S-formylglutathione hydrolase is a serine hydrolase involved in formaldehyde detoxification. The target here was a fungal version from the sordariomyceta, possibly just one domain of it, and its partner was a 64-residue minibinder made of two helices joined by a loop.

Target sequence: MESYITKGLHELVFDNFKELDGKRVSITGHSMGGHGALTLFLKNPGKYKSVSAFAPISNPSLCQWGRKAFTGYLGDNKAEWAKHDATELVKDWKGTLNCLIDVGTGDNFYQDGQLLPENFAKAAKDRGVDGVNIRYHDAYDHSYFFVSTFAEDHVRHAARALGLL

Starting binder: SKDSAIKIATKIFKRVMKMVDELEKEPDPDDPESQFMLMYEMEFFASLLGSLLAQLLAQAERRQ

The two are predicted to dock like this:
């Protein structure tokens, strides 16, 4: 299953854009992909020019989903959990973090404490890390409609970081 | 124009995000293997989206 998804998207990109330069990249994601985007950005200083996320799982060590996932794969070793948690990883970041996060206030996962974007922002602020921009959108939820409504802002965020605007 | 390039890139970005969301099932809090694997599978898609956006904007600028 994974290889078919990866090959399909890979073929779409490289068949249509043969001049792609993988050295100038930005990263983005939604929900679990938002967690992936944040953690990959923070674990690879200098590799990505910006990060953005829609409704990311920002502090999985402190939410029900993350605690279940980490317990299942990493056991009860909290130090291992921290290596996969954006809120913990940002505590070691040096410099400005070029980060845009969008969250809908009508998102049930946000309301139930599964996303915890405020914890990520506080950890960054406590360490003097500037550049975390979290935006809250009344009545929007966790759906693709929310993502599609604000998608252009994330494209512009990446384009600015890549020097294209 | 840069606005036209941004709108084209946004349209493609929306299609890719929709495909990823449709392939990604909502996380199941009672299935930690599924959740953990999804977190790592998004590495490829997130990195690829950034590269795609950069190339699409560069191509659109050259063809204006």
């Amino acid at each position: 299953m994974e290889s078919y998804i990866t090959k399909g998207l890979h073929e779409l990109v490289f068949d249509n854009f043969k001049e792609l330069d993988g050295k100038r990249v930005s990263i983005t994601g939604h929900s679990m992909g938002g967690h992936g985007a944040l953690t990959l950005f923070l674990k690879n200083p200098g590799k990505y020019k910006s990060v953005s996320a829609f409704a990311p799982i920002s502090n999985p060590s402190l939410c029900q989903w993350g605690r279940k996932a980490f317990t299942g794969y990493l056991g009860d070793n909290k130090a291992e959990w921290a290596k996969h948690d954006a809120t913990e990883l940002v505590k070691d970041w040096k410099g400005t973090l070029n980060c845009l996060i969008d969250v809908g206030t009508g998102d049930n996962f946000y309301q139930d404490g599964q996303l915890l974007p405020e914890n990520f922002a506080k950890a960054a602020k406590d360490r003097g890390v500037d550049g975390v921009n979290i935006r809250y959108h009344d009545a929007y939820d966790h759906s693709y409609f929310f993502v599609s409504t604000f998608a252009e802002d994330h494209v512009r965020h990446a384009a600015r970081a890549l020097g294209l605007l | 124009s840069k606005d036209s390039a941004i709108k084209i890139a946004t349209k493609i970005f929306k299609r890719v995000m929709k495909m990823v969301d449709e392939l990604e099932k909502e996380p199941d809090p009672d299935d930690p293997e599924s959740q953990f694997m999804l977190m790592y599978e998004m590495e490829f898609f997130a990195s690829l989206l950034g590269s795609l956006l950069a190339q699409l904007l560069a191509q659109a600028e050259r063809r204006q």

The site was broad and mostly helical. The binder's first helix lay against the target's Tyr144 to Arg156, while its second crossed a largely nonpolar surface that included the target's Leu9, Ile27, Phe70 and Tyr73. All structures and binding outcomes here were computed, not measured. Each mutant was compared with the template, meaning the best design up to that point.

L53W, in the second helix, left predicted affinity about the same. The binder's Leu53 had rested against the target's Val155, whereas tryptophan found no stable partner. That leucine contact may have contributed little, and the template was kept.

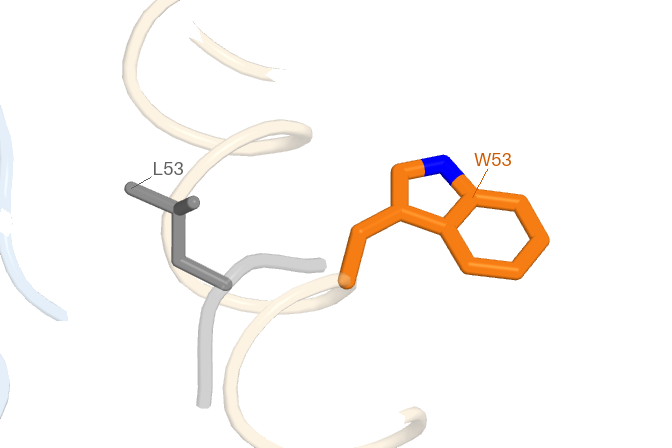
L53W with the old binder overlaid on the new pose, the old side chain gray and the new one orange; target residues, blue in these close-ups, are too distant to appear here. In every panel, a dashed line is a polar contact in that particular model; the description keeps to bonds found in a majority of the models.

F13Y with L56F was predicted to make little difference to binding. Tyr13 kept the old phenylalanine's contacts with the target's Thr28, Phe54, Ala151 and Val155 and added a hydrogen bond to Thr28. Phe56, like the leucine before it, touched the target's Phe17. Burying a hydroxyl has a cost, which may have offset the new bond. Neither substitution was retained.

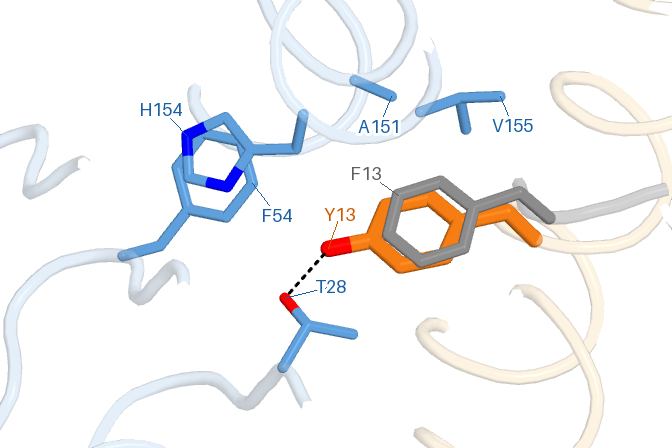
F13Y among the target's Thr28, Phe54, Ala151, His154 and Val155.

T10K sharply decreased predicted affinity. The binder's Thr10 had sat against the target's Ala151 and Glu152, but with lysine the complex could not be modelled reliably. A nearby glutamate might seem to invite a positive charge, yet the space between the helices was probably too tight for so long a side chain.

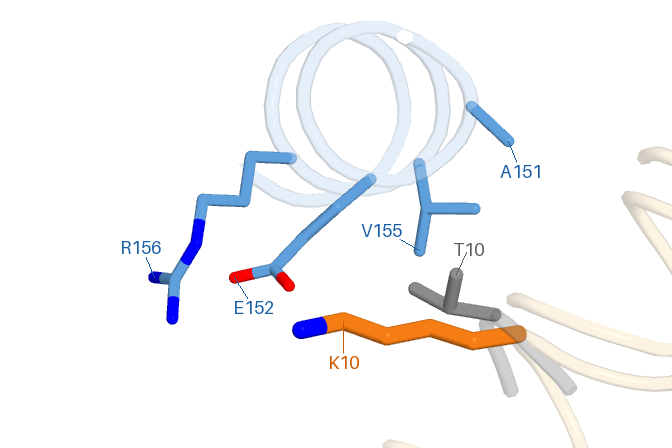
T10K overlaid on the earlier design's pose, near the target's Ala151, Glu152, Val155 and Arg156.

L23I had no appreciable effect on predicted binding. Both isomers reached from the binder's loop to the target's Ile5, suggesting that this nonpolar contact was insensitive to where the side chain branched. Leucine stayed.

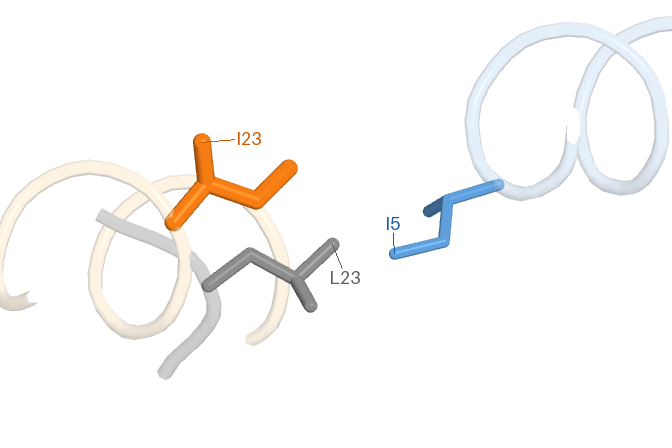
L23I beside the target's Ile5.

The pair E24P and S47E was predicted to strengthen binding. The binder's Ser47 had only grazed the target, while the longer Glu47 formed a salt bridge with the target's Lys47 and a hydrogen bond to its Tyr48. In the loop, Glu24 had made marginal contacts and Pro24 made no lasting ones, though proline may have stiffened the backbone. The new polar bonds offered a plausible explanation, but neither substitution was tested alone. Both entered the template.

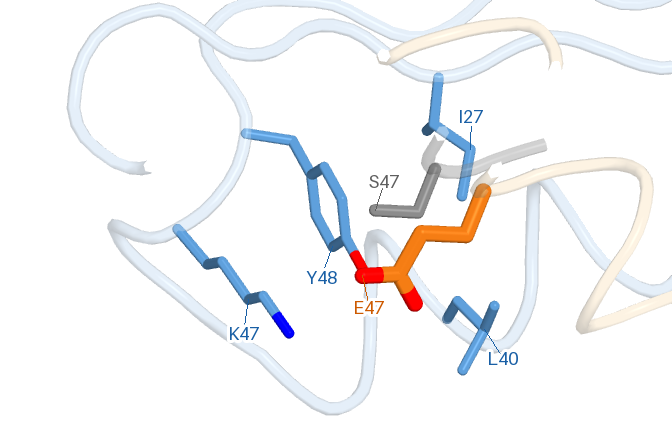
S47E with the target's Ile27, Leu40, Lys47 and Tyr48.

With T10A, predicted affinity decreased. Alanine still touched the target's Glu152 but no longer reached Ala151. It probably left part of threonine's space unfilled, and it was not kept.

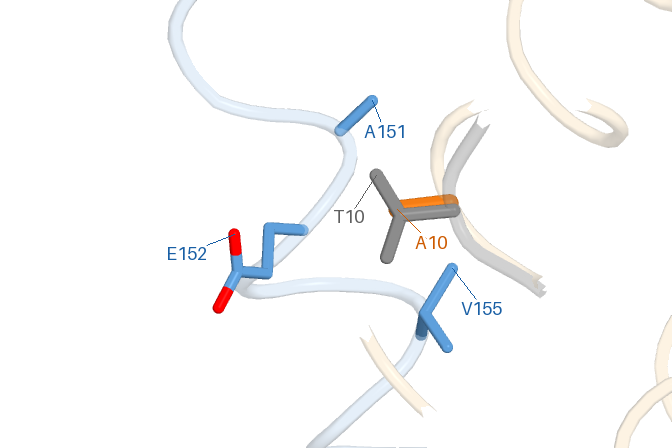
T10A facing the target's Ala151, Glu152 and Val155.

T10V left predicted affinity essentially unchanged. Valine, which is shaped much like threonine, kept the contact with the target's Glu152 and traded Ala151 for Val155. Taken with lysine and alanine, this suggested that a compact, branched shape mattered more here than a hydroxyl. Threonine remained in the template.

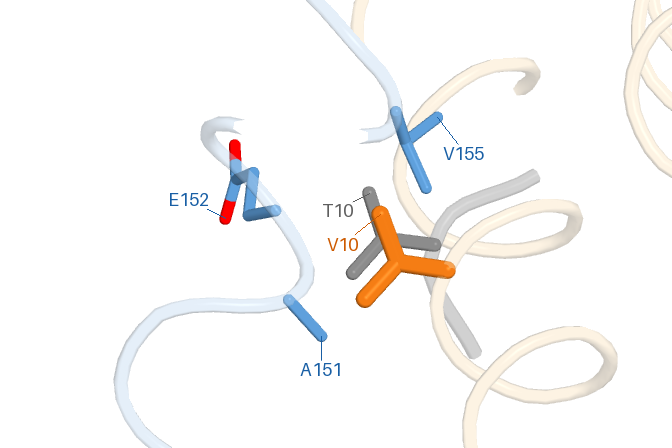
T10V next to the target's Ala151, Glu152 and Val155.

M17L, in the first helix, produced a large increase in predicted affinity. In the template, Met17 had leaned on the target's His30, whereas leucine settled against its Phe54 and Val147. A branched, less flexible side chain plausibly suited those nonpolar partners better. Farther away, the binder's Lys2 and Gln35 gained hydrogen bonds to the backbone of the target's Leu165 and Trp65, respectively, and the binder's Ala5 met Leu165. This mutant became the template.

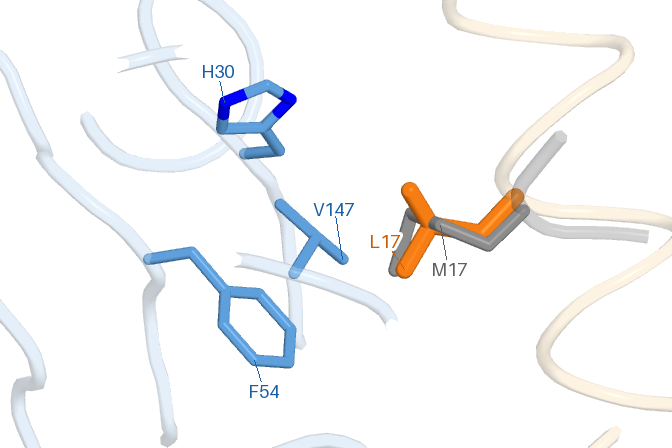
M17L with the target's His30, Phe54 and Val147.

K25R was predicted to weaken binding greatly, despite preserving the charge. The binder's Lys25 had lain against the target's Met32, which arginine only brushed. The Lys2, Ala5 and Gln35 contacts that had arrived with Leu17 also vanished. The broad guanidinium group may have disturbed the loop, though the small local change did not fully explain so large a drop.

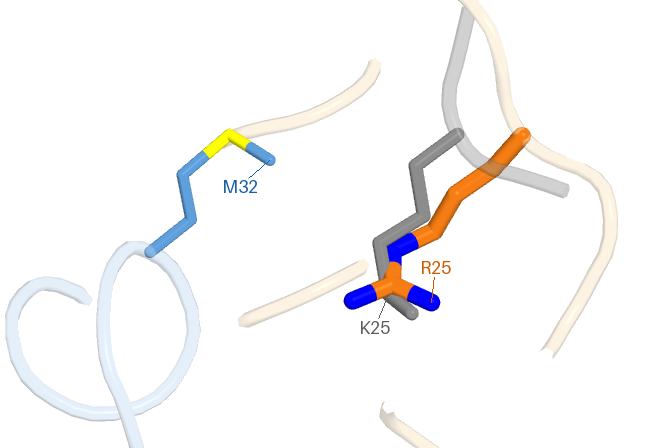
K25R beside the target's Met32.

Predicted affinity fell steeply with L49F. Neither side chain engaged the target much: leucine skimmed its Thr28 and phenylalanine its Val155. However, the binder's Leu17 lost the target's Val147, and its Lys2 and Ala5 contacts with the target's Leu165 were disrupted. The ring may have shifted how the binder's helices sat together.

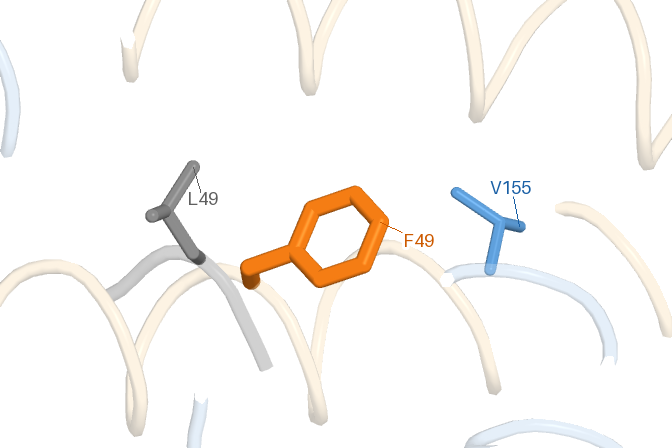
L49F near the target's Val155, with the old binder overlaid on the new pose.

Combining P32F and L48K was predicted to make binding much weaker. Phe32 kept proline's contact with the target's Gly72 and added Tyr73. The binder's Leu48 had covered the target's Leu9, His10 and Val13, but lysine held on to none of them. A charge facing that mostly nonpolar patch was a likely problem, although removing a loop proline could also have contributed.

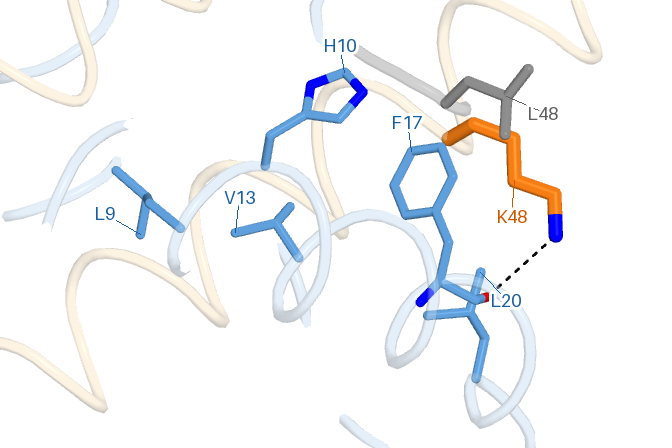
L48K with the target's Leu9, His10, Val13, Phe17 and Leu20.

F36H together with L53R caused a large decrease in predicted affinity. The binder's Phe36 had nestled among the target's Ala69, Phe70, Tyr73, Leu74 and His84, and its Leu53 had touched the target's Val155. The mutant gave no trustworthy binding arrangement, so its contacts could not be read. Both substitutions brought polar groups to hydrophobic surfaces, and either or both could have been responsible.

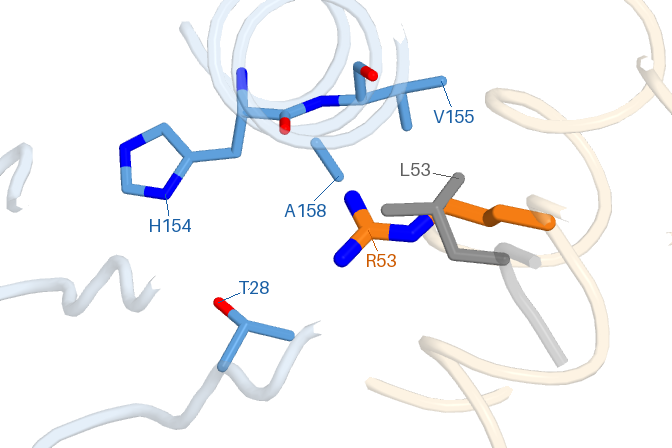
L53R near the target's Thr28, His154, Val155 and Ala158.

K7E with L48V was predicted to weaken binding. The binder's Lys7 had formed a salt bridge with the target's Glu152, albeit close to the like-charged Arg156, and glutamate paired steadily with neither. The shorter Val48 kept the target's Leu9 and Val13 but lost His10. Their separate effects were unknown, and both were dropped.

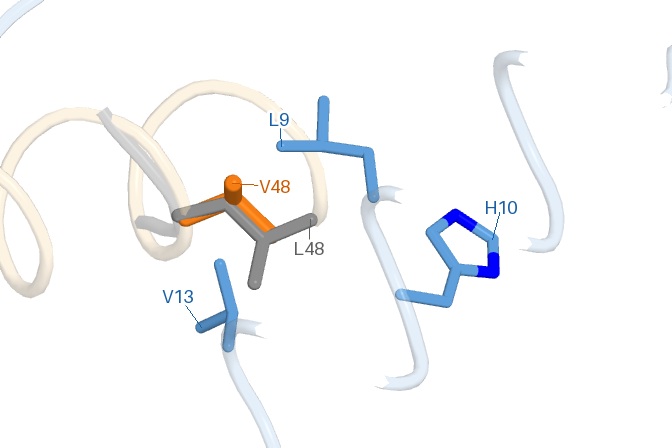
L48V against the target's Leu9, His10 and Val13.

A46S lowered predicted affinity. Serine preserved alanine's contacts with the target's Ile27 and Ala37 and added a hydrogen bond to the backbone of its Gly33. Meanwhile, the binder's Glu43 lost a salt bridge to the target's Lys43, and the Lys2 and Ala5 contacts slipped. The new bond may not have repaid the cost of removing water from a hydroxyl in this snug spot.

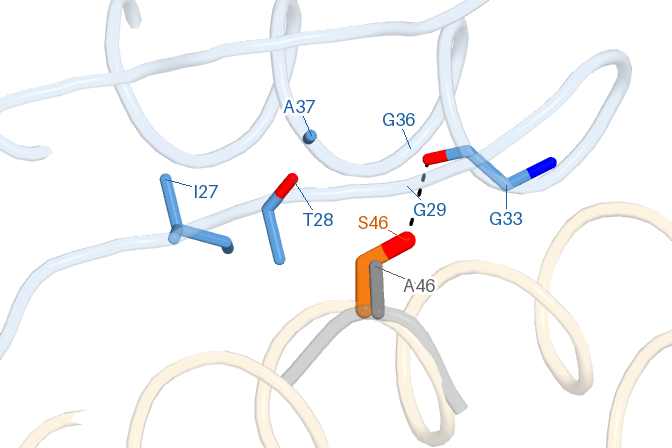
A46S among the target's Ile27, Thr28, Gly29, Gly33, Gly36 and Ala37.

For K14W, the prediction was far weaker binding. The binder's Lys14 had been hydrogen bonded to the target's Tyr144 through a backbone contact and had lain along its Ser148 and Ala151. Tryptophan touched the target's Tyr144, Val147 and Ser148, but that bond and the Ala151 contact disappeared. The bulky ring may have pushed the first helix out of position.

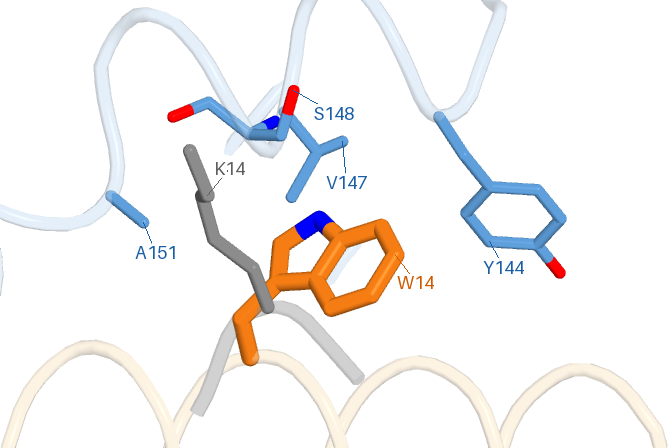
K14W with the target's Tyr144, Val147, Ser148 and Ala151.

M42F markedly decreased predicted affinity. The binder's Met42 had fitted against the target's Met32 and Gly33, while phenylalanine kept only Met32. A flexible chain could probably follow this surface more closely than a rigid ring. The binder's Lys2, Ala5 and Gln35 contacts were lost here too, though their disappearance in such varied mutants suggested that they were fragile rather than a specific cause.

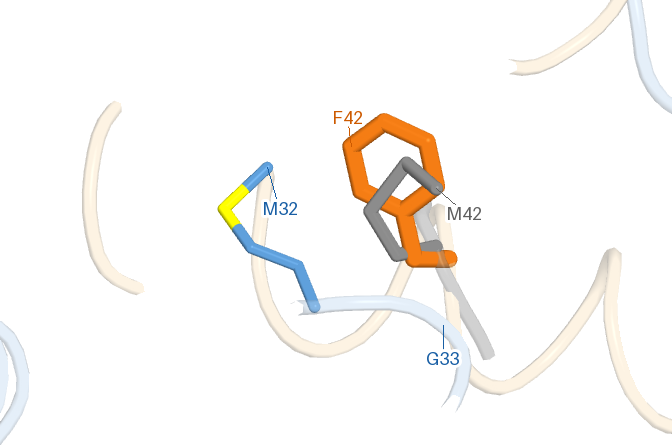
M42F beside the target's Met32 and Gly33.

K25Y and E33Q together were predicted to weaken binding substantially. Tyr25 did not maintain lysine's contact with the target's Met32. Gln33 kept glutamate's contact with the target's Tyr73 and gained a hydrogen bond to the backbone of its Gly72. The earlier arginine result made position 25 the likelier source, but this pair could not establish that.

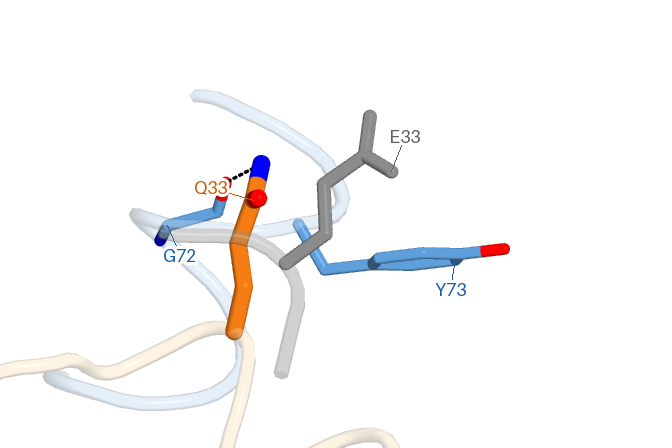
E33Q next to the target's Gly72 and Tyr73.

Y40M increased predicted affinity. In the template, Tyr40 had made only glancing contact with the target's His84, whereas methionine rested firmly against it, probably because its flexible chain fitted more easily. The gain came even though the binder's Leu48 lost touch with the target's His10, and the substitution was kept.

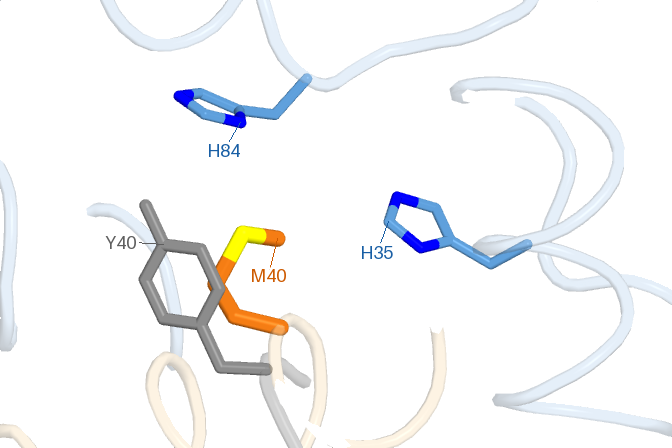
Y40M with the target's His35 and His84.

That mutant was the best design overall, carrying M17L, E24P, Y40M and S47E. Its interface was modelled with confidence, and its predicted affinity was far higher than that of the starting binder.

Final binder: SKDSAIKIATKIFKRVLKMVDELPKEPDPDDPESQFMLMMEMEFFAELLGSLLAQLLAQAERRQ

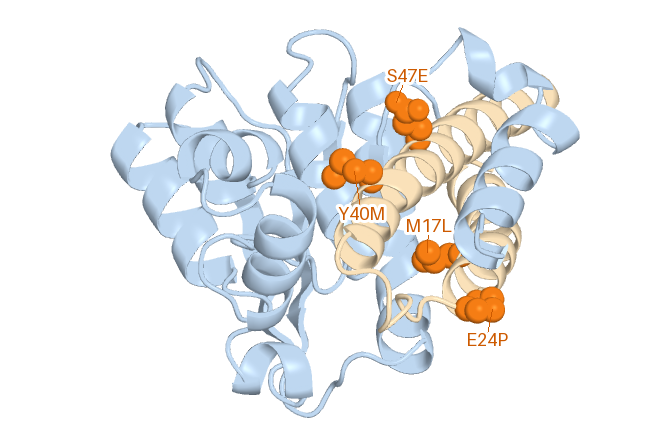
The final complex, with the target pale blue, the binder pale orange and the side chains that differ from the start shown as orange spheres.

Overall, the predictions favored nonpolar side chains closely matched to the available space. On the binder's first helix, that meant leucine at 17 against the target's Phe54 and Val147, threonine or valine at 10, and an aromatic ring at 13. On the second, it meant a small alanine at 46, leucine at 49, and flexible methionines at 40 and 42, facing the target's His84 and Met32. Phenylalanine at 36 and leucine at 48 also looked worth preserving, though they were only changed in pairs.

Among polar residues, the predictions favored keeping the binder's lysines at 14 and 25. The best model also paired the binder's Asp3, Lys7 and Glu43 with the target's Arg156, Glu152 and Lys43, respectively. The binder's Glu47, introduced alongside Pro24, retained its hydrogen bond to the target's Tyr48. The changes to avoid were lysine or alanine at 10, arginine at 25, serine at 46, bulky rings at 14, 42 and 49, and probably charges facing the hydrophobic patches. An added hydrogen bond was not enough by itself to improve predicted binding.